User: The target is a NIPSNAP domain-containing protein from Paenibacillus.

Target sequence: MEIKVFIEYKIISEKRDMFMQLLPDLKQNAAEHGGREYKIYEGTDQPNLIVEEFLLQDIERYQMIKAERLNPDSPFWSKHHEHIAGGADKLHIWAFKALE

Starting nanobody, numbered sequentially: EVQLQASGGGLVQAGGSLRLSCAASGRTDGILYMAWFRQAPGKEREFVTAINAYGDKTSYTDSVKGRFTISRDNAKNTVYLEMNSLKPEDTAVYYCATVGGFLLRYVRNEKNLHYWGQGTQVTVSS

Here is the predicted structure of the unmutated complex.
């Protein structure tokens, strides 16, 4: 059963330009897990609030990418966490099944 | 916190076959790629092959394409390297390795790999 993943975090304002350089790798990483329809957004009412969304084919892939994104031993993901206000503790990841 | 155990090496004649295993234990969740590297005497360690966690994406260095096959058994947390048509030039210590690497190009560079198994010797006699 295909699921929708959301990833939400707020970027440290001073690191915004450096964060924007990571966007291609964020998209490519989702694709490495088989992700489809990747999109990334910034809040219109909340500057620097970031939401990523994409489709994954099953819960196993979701659990894999969630564990990867939260891994402090990953050089890339630890670097990503440094851009997040509050660090990895404020990286929120959810998955939802479509009701229709 | 990941332990990797490589095994299956040995002595074979040119044209022969071997199967290497790399068993992973410990904290293996979130590891997208497992890779094999090799180091011949007097040479730098080089990338041989990698497979993703799902078994559906692989990469091989050119010199082993068509002769080596990487596969995995997720139930056993084990990656296999089937080596056929072996040549004396394949003689090396073979290492399995991983890290929280998330892109194939990242895993091909040994400097990006954090966890390494002990090597297993493969010797191919002419």
């Amino acid at each position: 059963m295909e699921i929708k993943v959301f990833i939400e975090y707020k970027i440290i304002s001073e690191k915004r330009d450096m964060f924007m350089q990571l966007l291609p790798d964020l998209k490519q990483n989702a694709a490495e897990h088989g992700g489809r329809e990747y999109k990334i957004y910034e809040g219109t009412d909340q500057p620097n609030l970031i939401v990523e969304e994409f489709l994954l084919q099953d819960i196993e892939r979701y659990q894999m990418i969630k564990a990867e994104r939260l891994n402090p031993d990953s050089p890339f993901w630890s670097k990503h966490h440094e851009h997040i206000a509050g660090g990895a503790d404020k990286l929120h990841i959810w998955a939802f099944k479509a009701l229709e | 916190e990941v332990q990797l155990q490589a095994s299956g090496g040995g002595l074979v004649q040119a044209g022969g076959s071997l199967r290497l295993s790399c068993a992973a234990s410990g904290r293996t969740d979130g590891i997208l790629y497992m890779a094999w590297f090799r180091q011949a005497p007097g040479k730098e360690r080089e990338f041989v092959t990698a497979i993703n966690a799902y078994g559906d994406k692989t990469s091989y260095t050119d010199s082993v394409k068509g002769r080596f096959t990487i596969s995995r058994d997720n139930a056993k947390n084990t990656v296999y390297l089937e080596m056929n048509s072996l040549k004396p030039e394949d003689t090396a210590v073979y290492y399995c390795a991983t890290v929280g690497g998330f892109l194939l190009r990242y895993v091909r560079n040994e400097k990006n790999l954090h966890y390494w198994g002990q090597g297993t010797q493969v010797t191919v006699s002419s």

Advisor: All structures here are predicted, and every verdict on binding is computed from their interfaces rather than measured.

User: The first candidate is p.Tyr33Phe + p.Tyr54Lys + p.Leu104Phe. In the binder, CDR1's Tyr33 hydrogen-bonds to target Glu32, which CDR3's Leu104 grazes. CDR2's Tyr54 hydrogen-bonds to target His33 and lies against Arg61 and Met64. Is predicted binding increased, decreased or unchanged?

Advisor: Decreased, with no reliable pose. Losing the tyrosines' hydrogen bonds could matter, but no edit is isolated.

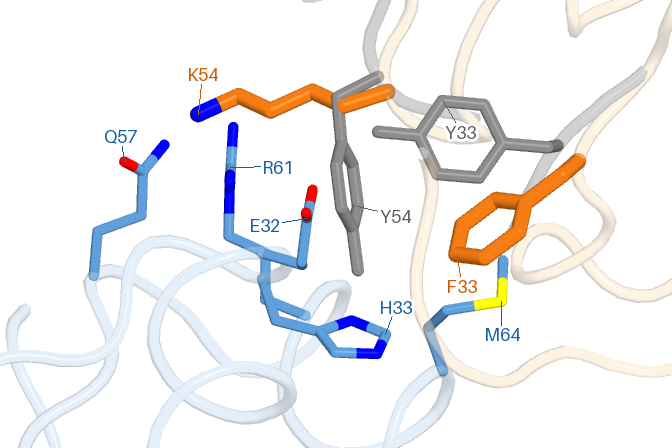
Edits p.Tyr54Lys and p.Tyr33Phe, overlaid on the earlier pose, with old side chains gray, new ones orange and target Glu32, His33, Arg61 and Met64 blue. Here and below, any dashes link polar atoms that lie close in one sampled model; some don't hold up in repeat predictions, and the text doesn't count them.

User: CDR2's Asp56 forms a salt bridge with target Arg61. Does p.Asp56His undermine the running best's predicted binding?

Advisor: Yes, and the placement becomes uncertain. Mostly neutral histidine probably cannot replace that charge pairing.

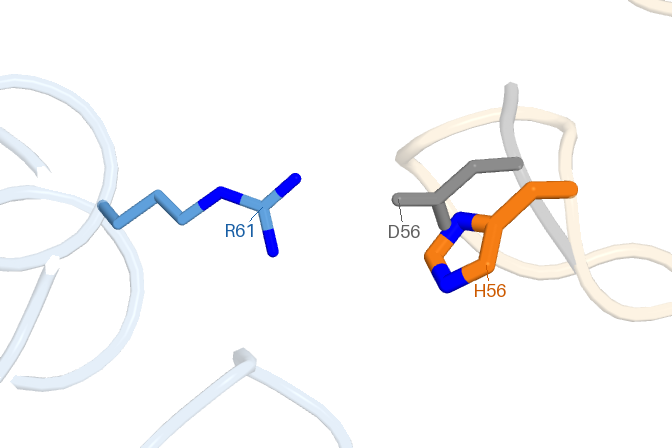
Edit p.Asp56His beside target Arg61.

User: CDR3's Leu103 rests against target Gln28, Asn29 and Glu32. My colleague expects p.Leu103Phe to bind more poorly. Do the predictions agree?

Advisor: No, binding is comparable. The ring also reaches target Asp25, without evident benefit.

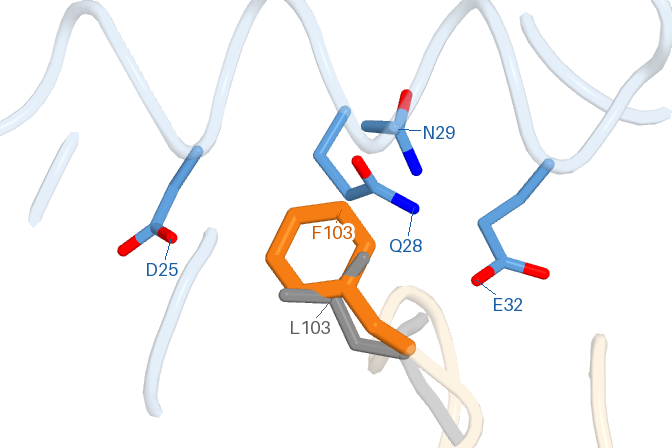
Edit p.Leu103Phe with target Asp25, Gln28, Asn29 and Glu32.

User: CDR3's His114 has no steady target contact. How would you classify predicted binding with p.His114Leu?

Advisor: Essentially unchanged. Leucine meets target Asp73 and Pro75, but these contacts seem to add little.

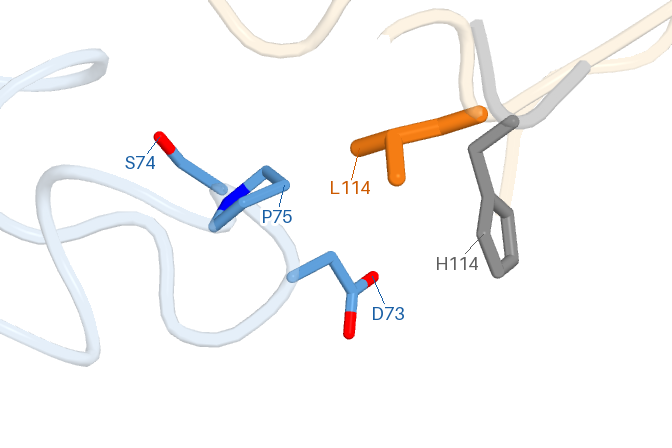
Edit p.His114Leu near target Asp73, Ser74 and Pro75.

User: CDR2's Asn52 brushes target Glu32. Does p.Asn52Ser undermine the modelled interface?

Advisor: No, it keeps pace. The shorter serine loses that light touch, while binder Tyr106 gains a hydrogen bond to target Asp25.

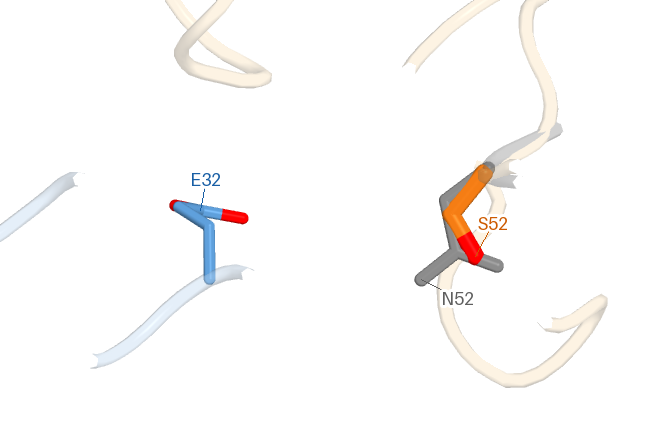
Edit p.Asn52Ser near target Glu32.

User: Leu104 only skims target Glu32. Is my colleague right to expect weaker binding from p.Leu104Gly?

Advisor: Yes, by prediction, and no dependable pose emerges. So slight a contact hardly explains this; glycine may make CDR3 too flexible.

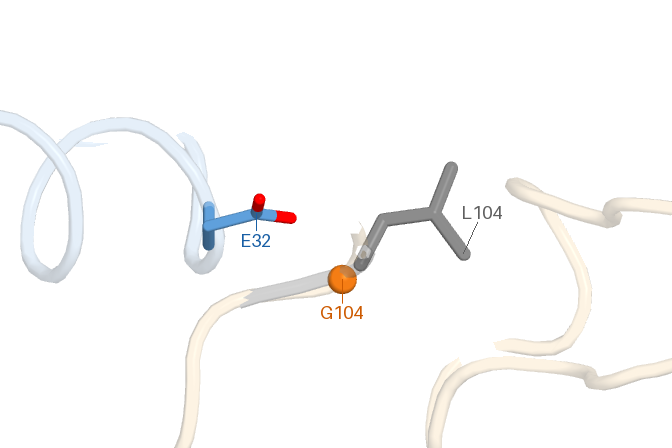
Edit p.Leu104Gly near target Glu32.

User: Next is p.Lys57Leu + p.Leu103Phe + p.Asn112Ala. CDR2's Lys57 salt-bridges target Glu32, Leu103 contacts target Gln28, Asn29 and Glu32, and CDR3's Asn112 has no steady partner. Which way does predicted binding go?

Advisor: Down, without a trustworthy pose. Phe103 was tolerated alone, suggesting the other edits or the combination. The starting design remains the running best.

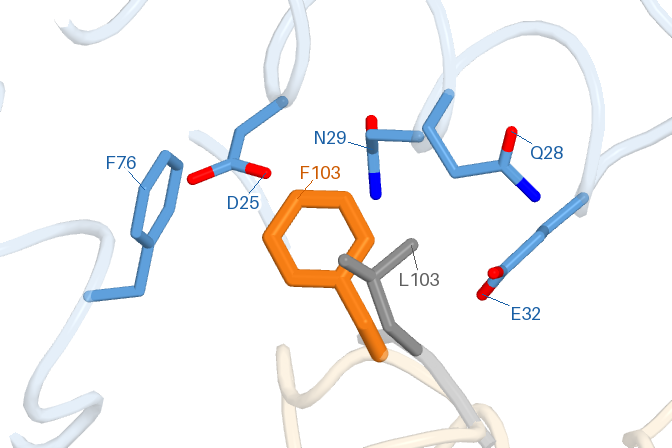
Edit p.Leu103Phe amid target Asp25, Gln28, Asn29, Glu32 and Phe76.

User: CDR1's Asp29 contacts target Ala67. In CDR3, Val99 grazes target Asp73 and Pro75, and Phe102 lies against target Asp25, Asn29 and Phe76. Does p.Asp29Thr + p.Val99Leu + p.Phe102Ile undermine predicted binding?

Advisor: No, it improves it and becomes the running best. Thr29 just brushes target Ala67, while Leu99 reaches target Asn71, Asp73 and Ser74. Ile102 nestles against target Phe76 and Trp77, its backbone hydrogen-bonding to Asn29. CDR3 may sit more snugly, though the edits share the credit.

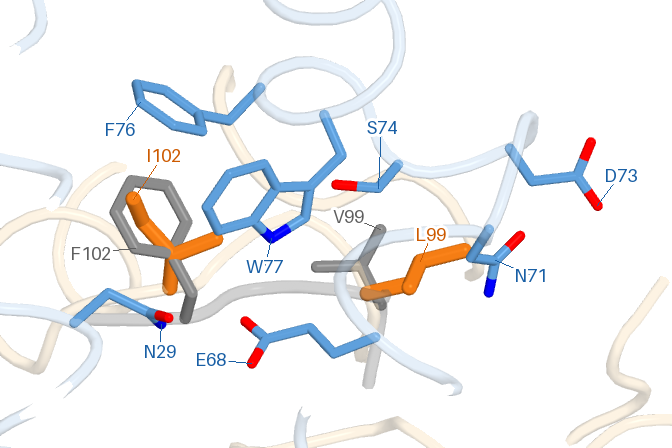
Edits p.Phe102Ile and p.Val99Leu with target Asn29, Asn71, Asp73, Ser74, Phe76 and Trp77.

User: Leu103 now touches target Asp25, Gln28, Asn29 and Glu32. My colleague expects p.Leu103Ile to bind more poorly. Your opinion?

Advisor: It is predicted to bind more strongly and is carried forward. Isoleucine keeps all but the Asp25 contact. Its branching near the backbone may suit this helix face or steady the loop.

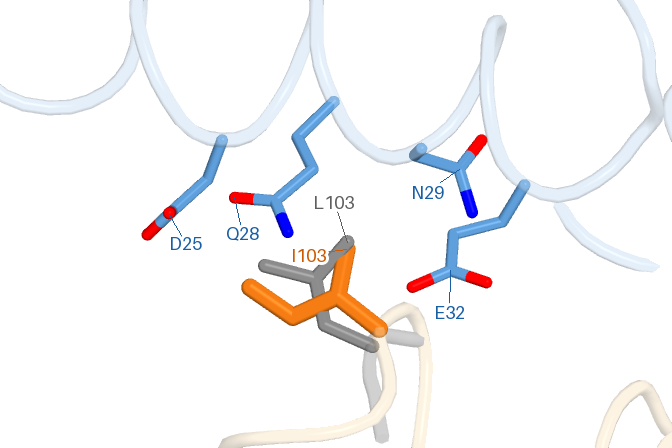
Edit p.Leu103Ile against target Asp25, Gln28, Asn29 and Glu32.

User: CDR3's Tyr106 hydrogen-bonds to target Asp25 and leans on Phe76. Classify the predicted effect of p.Tyr106Glu.

Advisor: Binding is about unchanged, so Tyr106 stays. Glutamate puts a like charge near target Asp25, but a new salt bridge from binder Arg27 to target Asp73 may compensate.

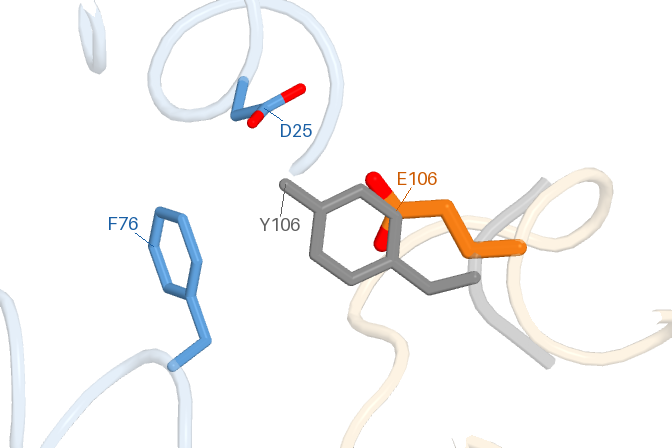
Edit p.Tyr106Glu near target Asp25 and Phe76.

User: CDR3's Tyr115 touches and hydrogen-bonds to target Asp73. Does p.Tyr115Trp undermine predicted binding?

Advisor: Yes, severely. Tryptophan still touches Asp73 but loses the hydrogen bond, and binder Leu99 leaves target Asn71. The larger ring may disturb the local fit.

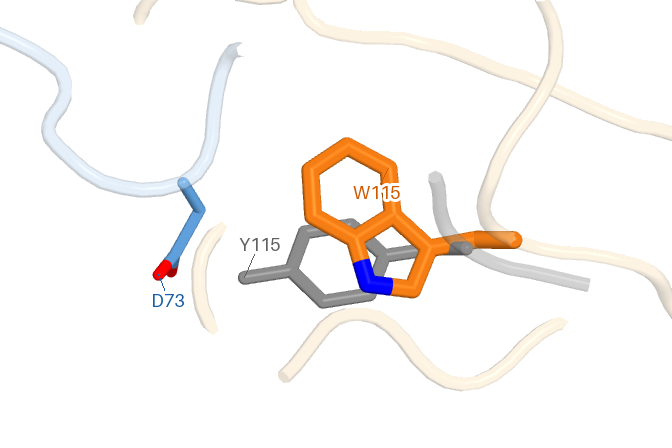
Edit p.Tyr115Trp beside target Asp73.

User: Consider p.Tyr54Leu + p.Lys57Leu + p.Ile102Phe. Tyr54 engages target His33, Arg61 and Met64; Lys57 pairs with target Glu32; Ile102 meets target Asn29, Phe76 and Trp77. Is my colleague right to expect poorer binding?

Advisor: Yes, predicted binding is far poorer, with no credible pose. Both candidates replacing Tyr54 lose their pose, which hints at its importance, but neither isolates it.

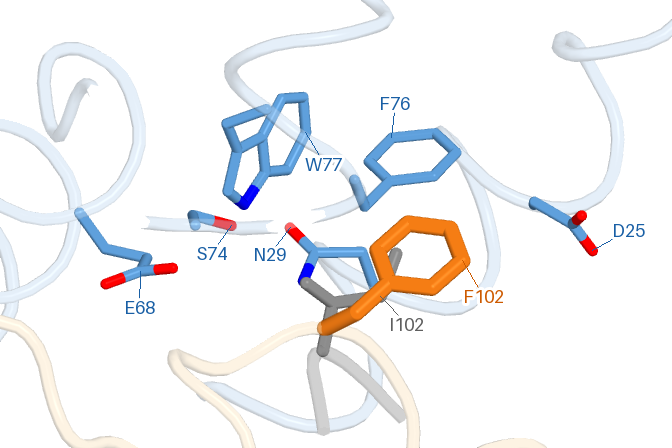
Edit p.Ile102Phe with target Asp25, Asn29, Phe76 and Trp77.

User: And p.Ile102Phe alone, at that same Asn29, Phe76 and Trp77 patch of the target: is predicted binding increased, decreased or unchanged?

Advisor: Decreased. Phenylalanine keeps those contacts and adds target Asp25, but binder Tyr106 loses target Phe76, and Leu99 loses target Asn71. Compact isoleucine probably leaves its neighbours more room.

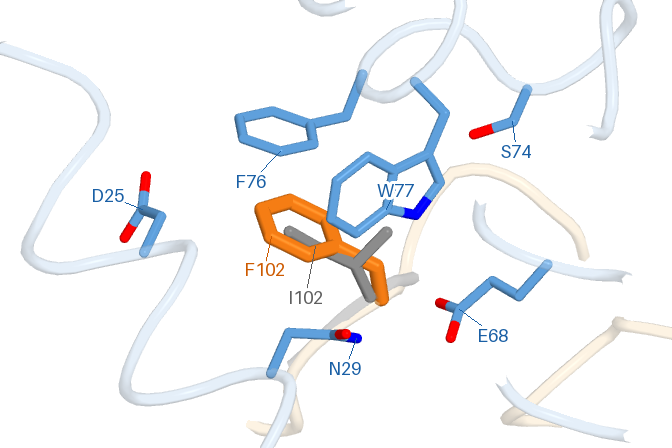
Edit p.Ile102Phe alone, among target Asp25, Asn29, Phe76 and Trp77.

User: CDR1's Leu32 sits against target Glu32 and His33. Does p.Leu32Phe undermine the modelled binding?

Advisor: No, it builds on it, giving a new running best. The ring extends to target Glu68, plausibly bridging the helices, and binder Arg27 gains a salt bridge with target Asp73.

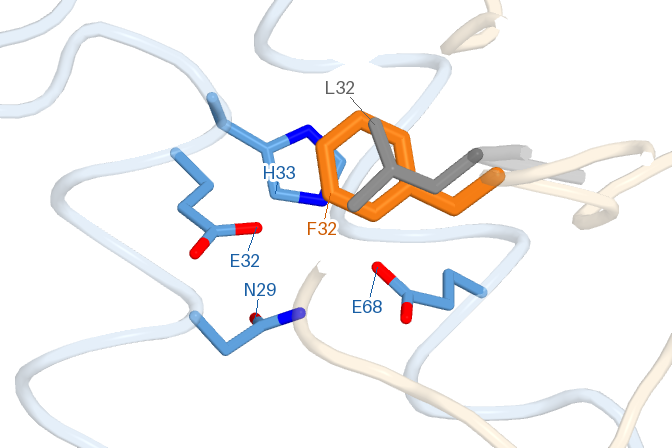
Edit p.Leu32Phe with target Asn29, Glu32, His33 and Glu68.

User: CDR2's Ala53 contacts target Met64, Tyr106 hydrogen-bonds to target Asp25, and Tyr115 rests on target Asp73. My colleague expects p.Ala53Thr + p.Tyr106Phe + p.Tyr115Trp to weaken binding. Is that so?

Advisor: Yes, the predicted drop is large. Each residue keeps its partner, but Phe106 cannot make the hydrogen bond, and binder Leu99 loses target Asp73. Trp115 is the main suspect, having done similar damage alone.

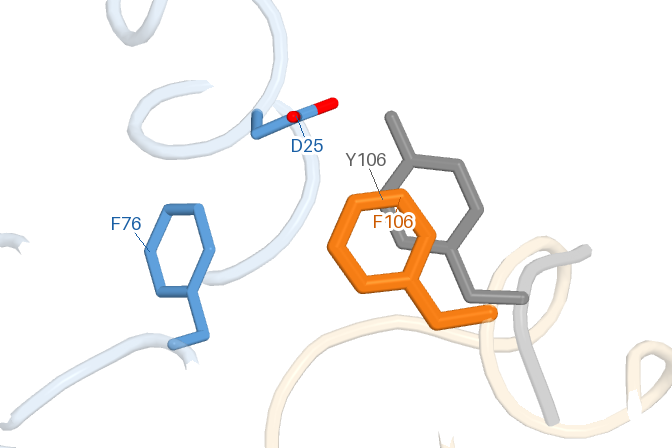
Edit p.Tyr106Phe beside target Asp25 and Phe76.

User: Binder Phe32 spans target Glu32, His33 and Glu68. Classify predicted binding with p.Phe32Ala.

Advisor: Greatly decreased. Alanine only brushes Glu68, presumably leaving a gap where the ring sat.

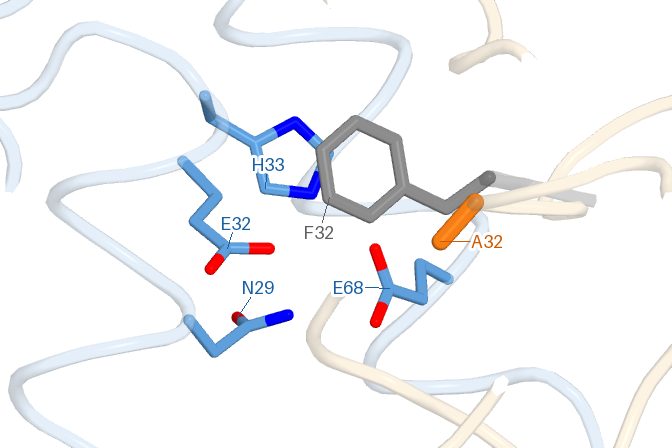
Edit p.Phe32Ala near target Asn29, Glu32, His33 and Glu68.

User: In the running best, Lys57 now only grazes target Glu32. Does p.Lys57Leu undermine predicted binding?

Advisor: No, it strengthens it and is kept. Leucine settles against Glu32, and binder Asn52 gains a hydrogen bond to that residue's backbone. With the salt bridge already gone, there was probably little to lose. The earlier candidates containing Leu57 gave up that bridge and carried other edits.

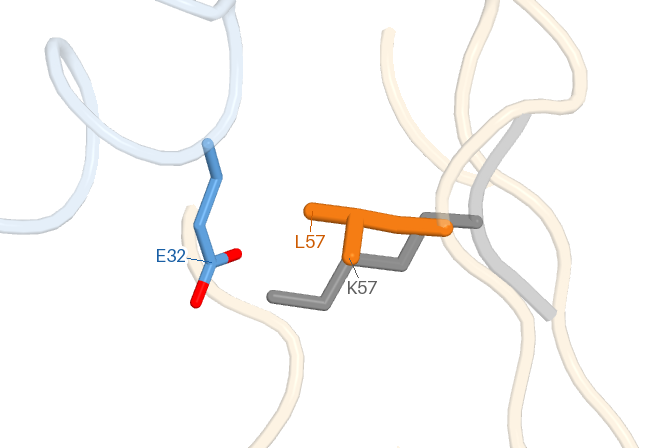
Edit p.Lys57Leu beside target Glu32.

User: Binder Phe32 still contacts target Glu32, His33 and Glu68. My colleague expects p.Phe32Leu to bind more poorly. Do you agree?

Advisor: Yes, as modelled. Leucine retains only His33, and the backbone of binder Thr29 and Gly30 loses its hydrogen bonds to target Asn71. The ring seems to help position CDR1.

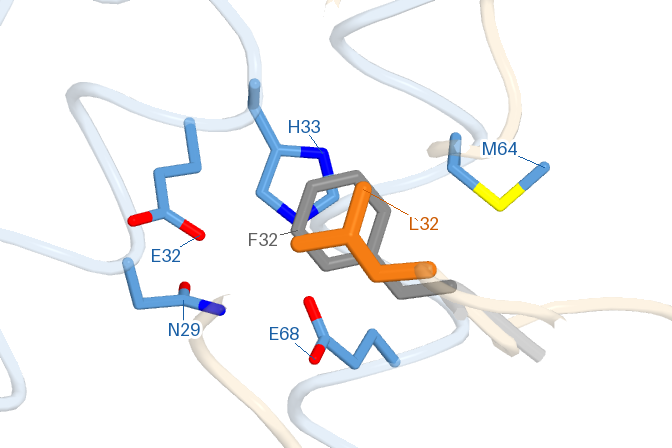
Edit p.Phe32Leu with target Glu32, His33, Met64 and Glu68.

User: Ile103 lies along target Gln28, Asn29 and Glu32. How does p.Ile103Trp affect predicted binding?

Advisor: It falls sharply, and no convincing pose remains. Although phenylalanine was tolerated earlier, tryptophan is probably too bulky.

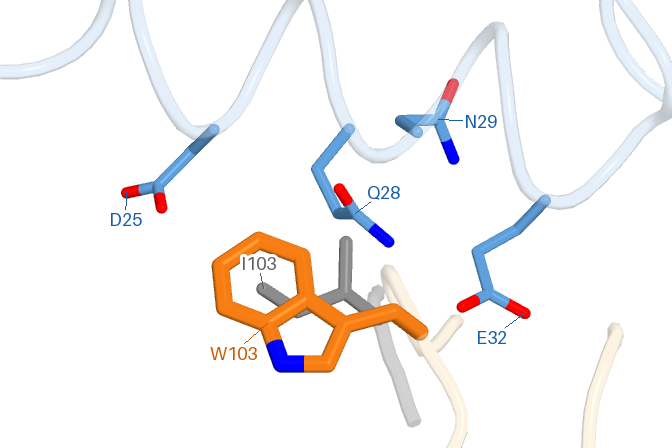
Edit p.Ile103Trp near target Asp25, Gln28, Asn29 and Glu32.

User: Which design is best overall, and what does this target want?

Advisor: The best carries p.Asp29Thr + p.Leu32Phe + p.Lys57Leu + p.Val99Leu + p.Phe102Ile + p.Leu103Ile. It is predicted to bind far better than the start, with a confidently modelled interface.

Final sequence: EVQLQASGGGLVQAGGSLRLSCAASGRTTGIFYMAWFRQAPGKEREFVTAINAYGDLTSYTDSVKGRFTISRDNAKNTVYLEMNSLKPEDTAVYYCATLGGIILRYVRNEKNLHYWGQGTQVTVSS

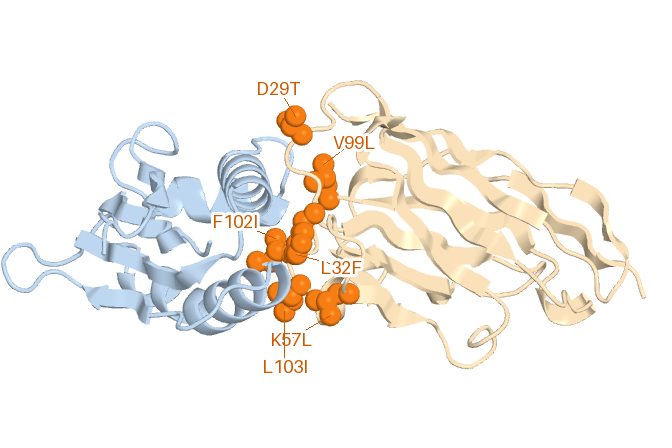
The whole final complex, with the target pale blue, the binder pale orange and side chains differing from the start as orange spheres.

The predictions favor well-sized hydrophobic side chains against the target's helices. Binder position 32 prefers phenylalanine, reaching target Glu32, His33 and Glu68. Isoleucine suits both 102, beside target Asn29, Phe76 and Trp77, and 103, along target Gln28 to Glu32. Leucine helps at 57 once lysine no longer pairs with target Glu32.

Around these, they favor keeping binder Asp56 opposite target Arg61, and Tyr115 against target Asp73. Binder Tyr33 and Tyr54 hydrogen-bond to target Glu32 and His33 respectively and look worth keeping, though neither is tested alone. Binder Arg27 and Arg105 pair with target Asp73 and Asp25, but are never edited. Positions 52, 106 and 114 tolerate the single edits tried.

They disfavor smaller residues at binder position 32, histidine at 56, phenylalanine at 102, glycine at 104, and tryptophan at 103 or 115.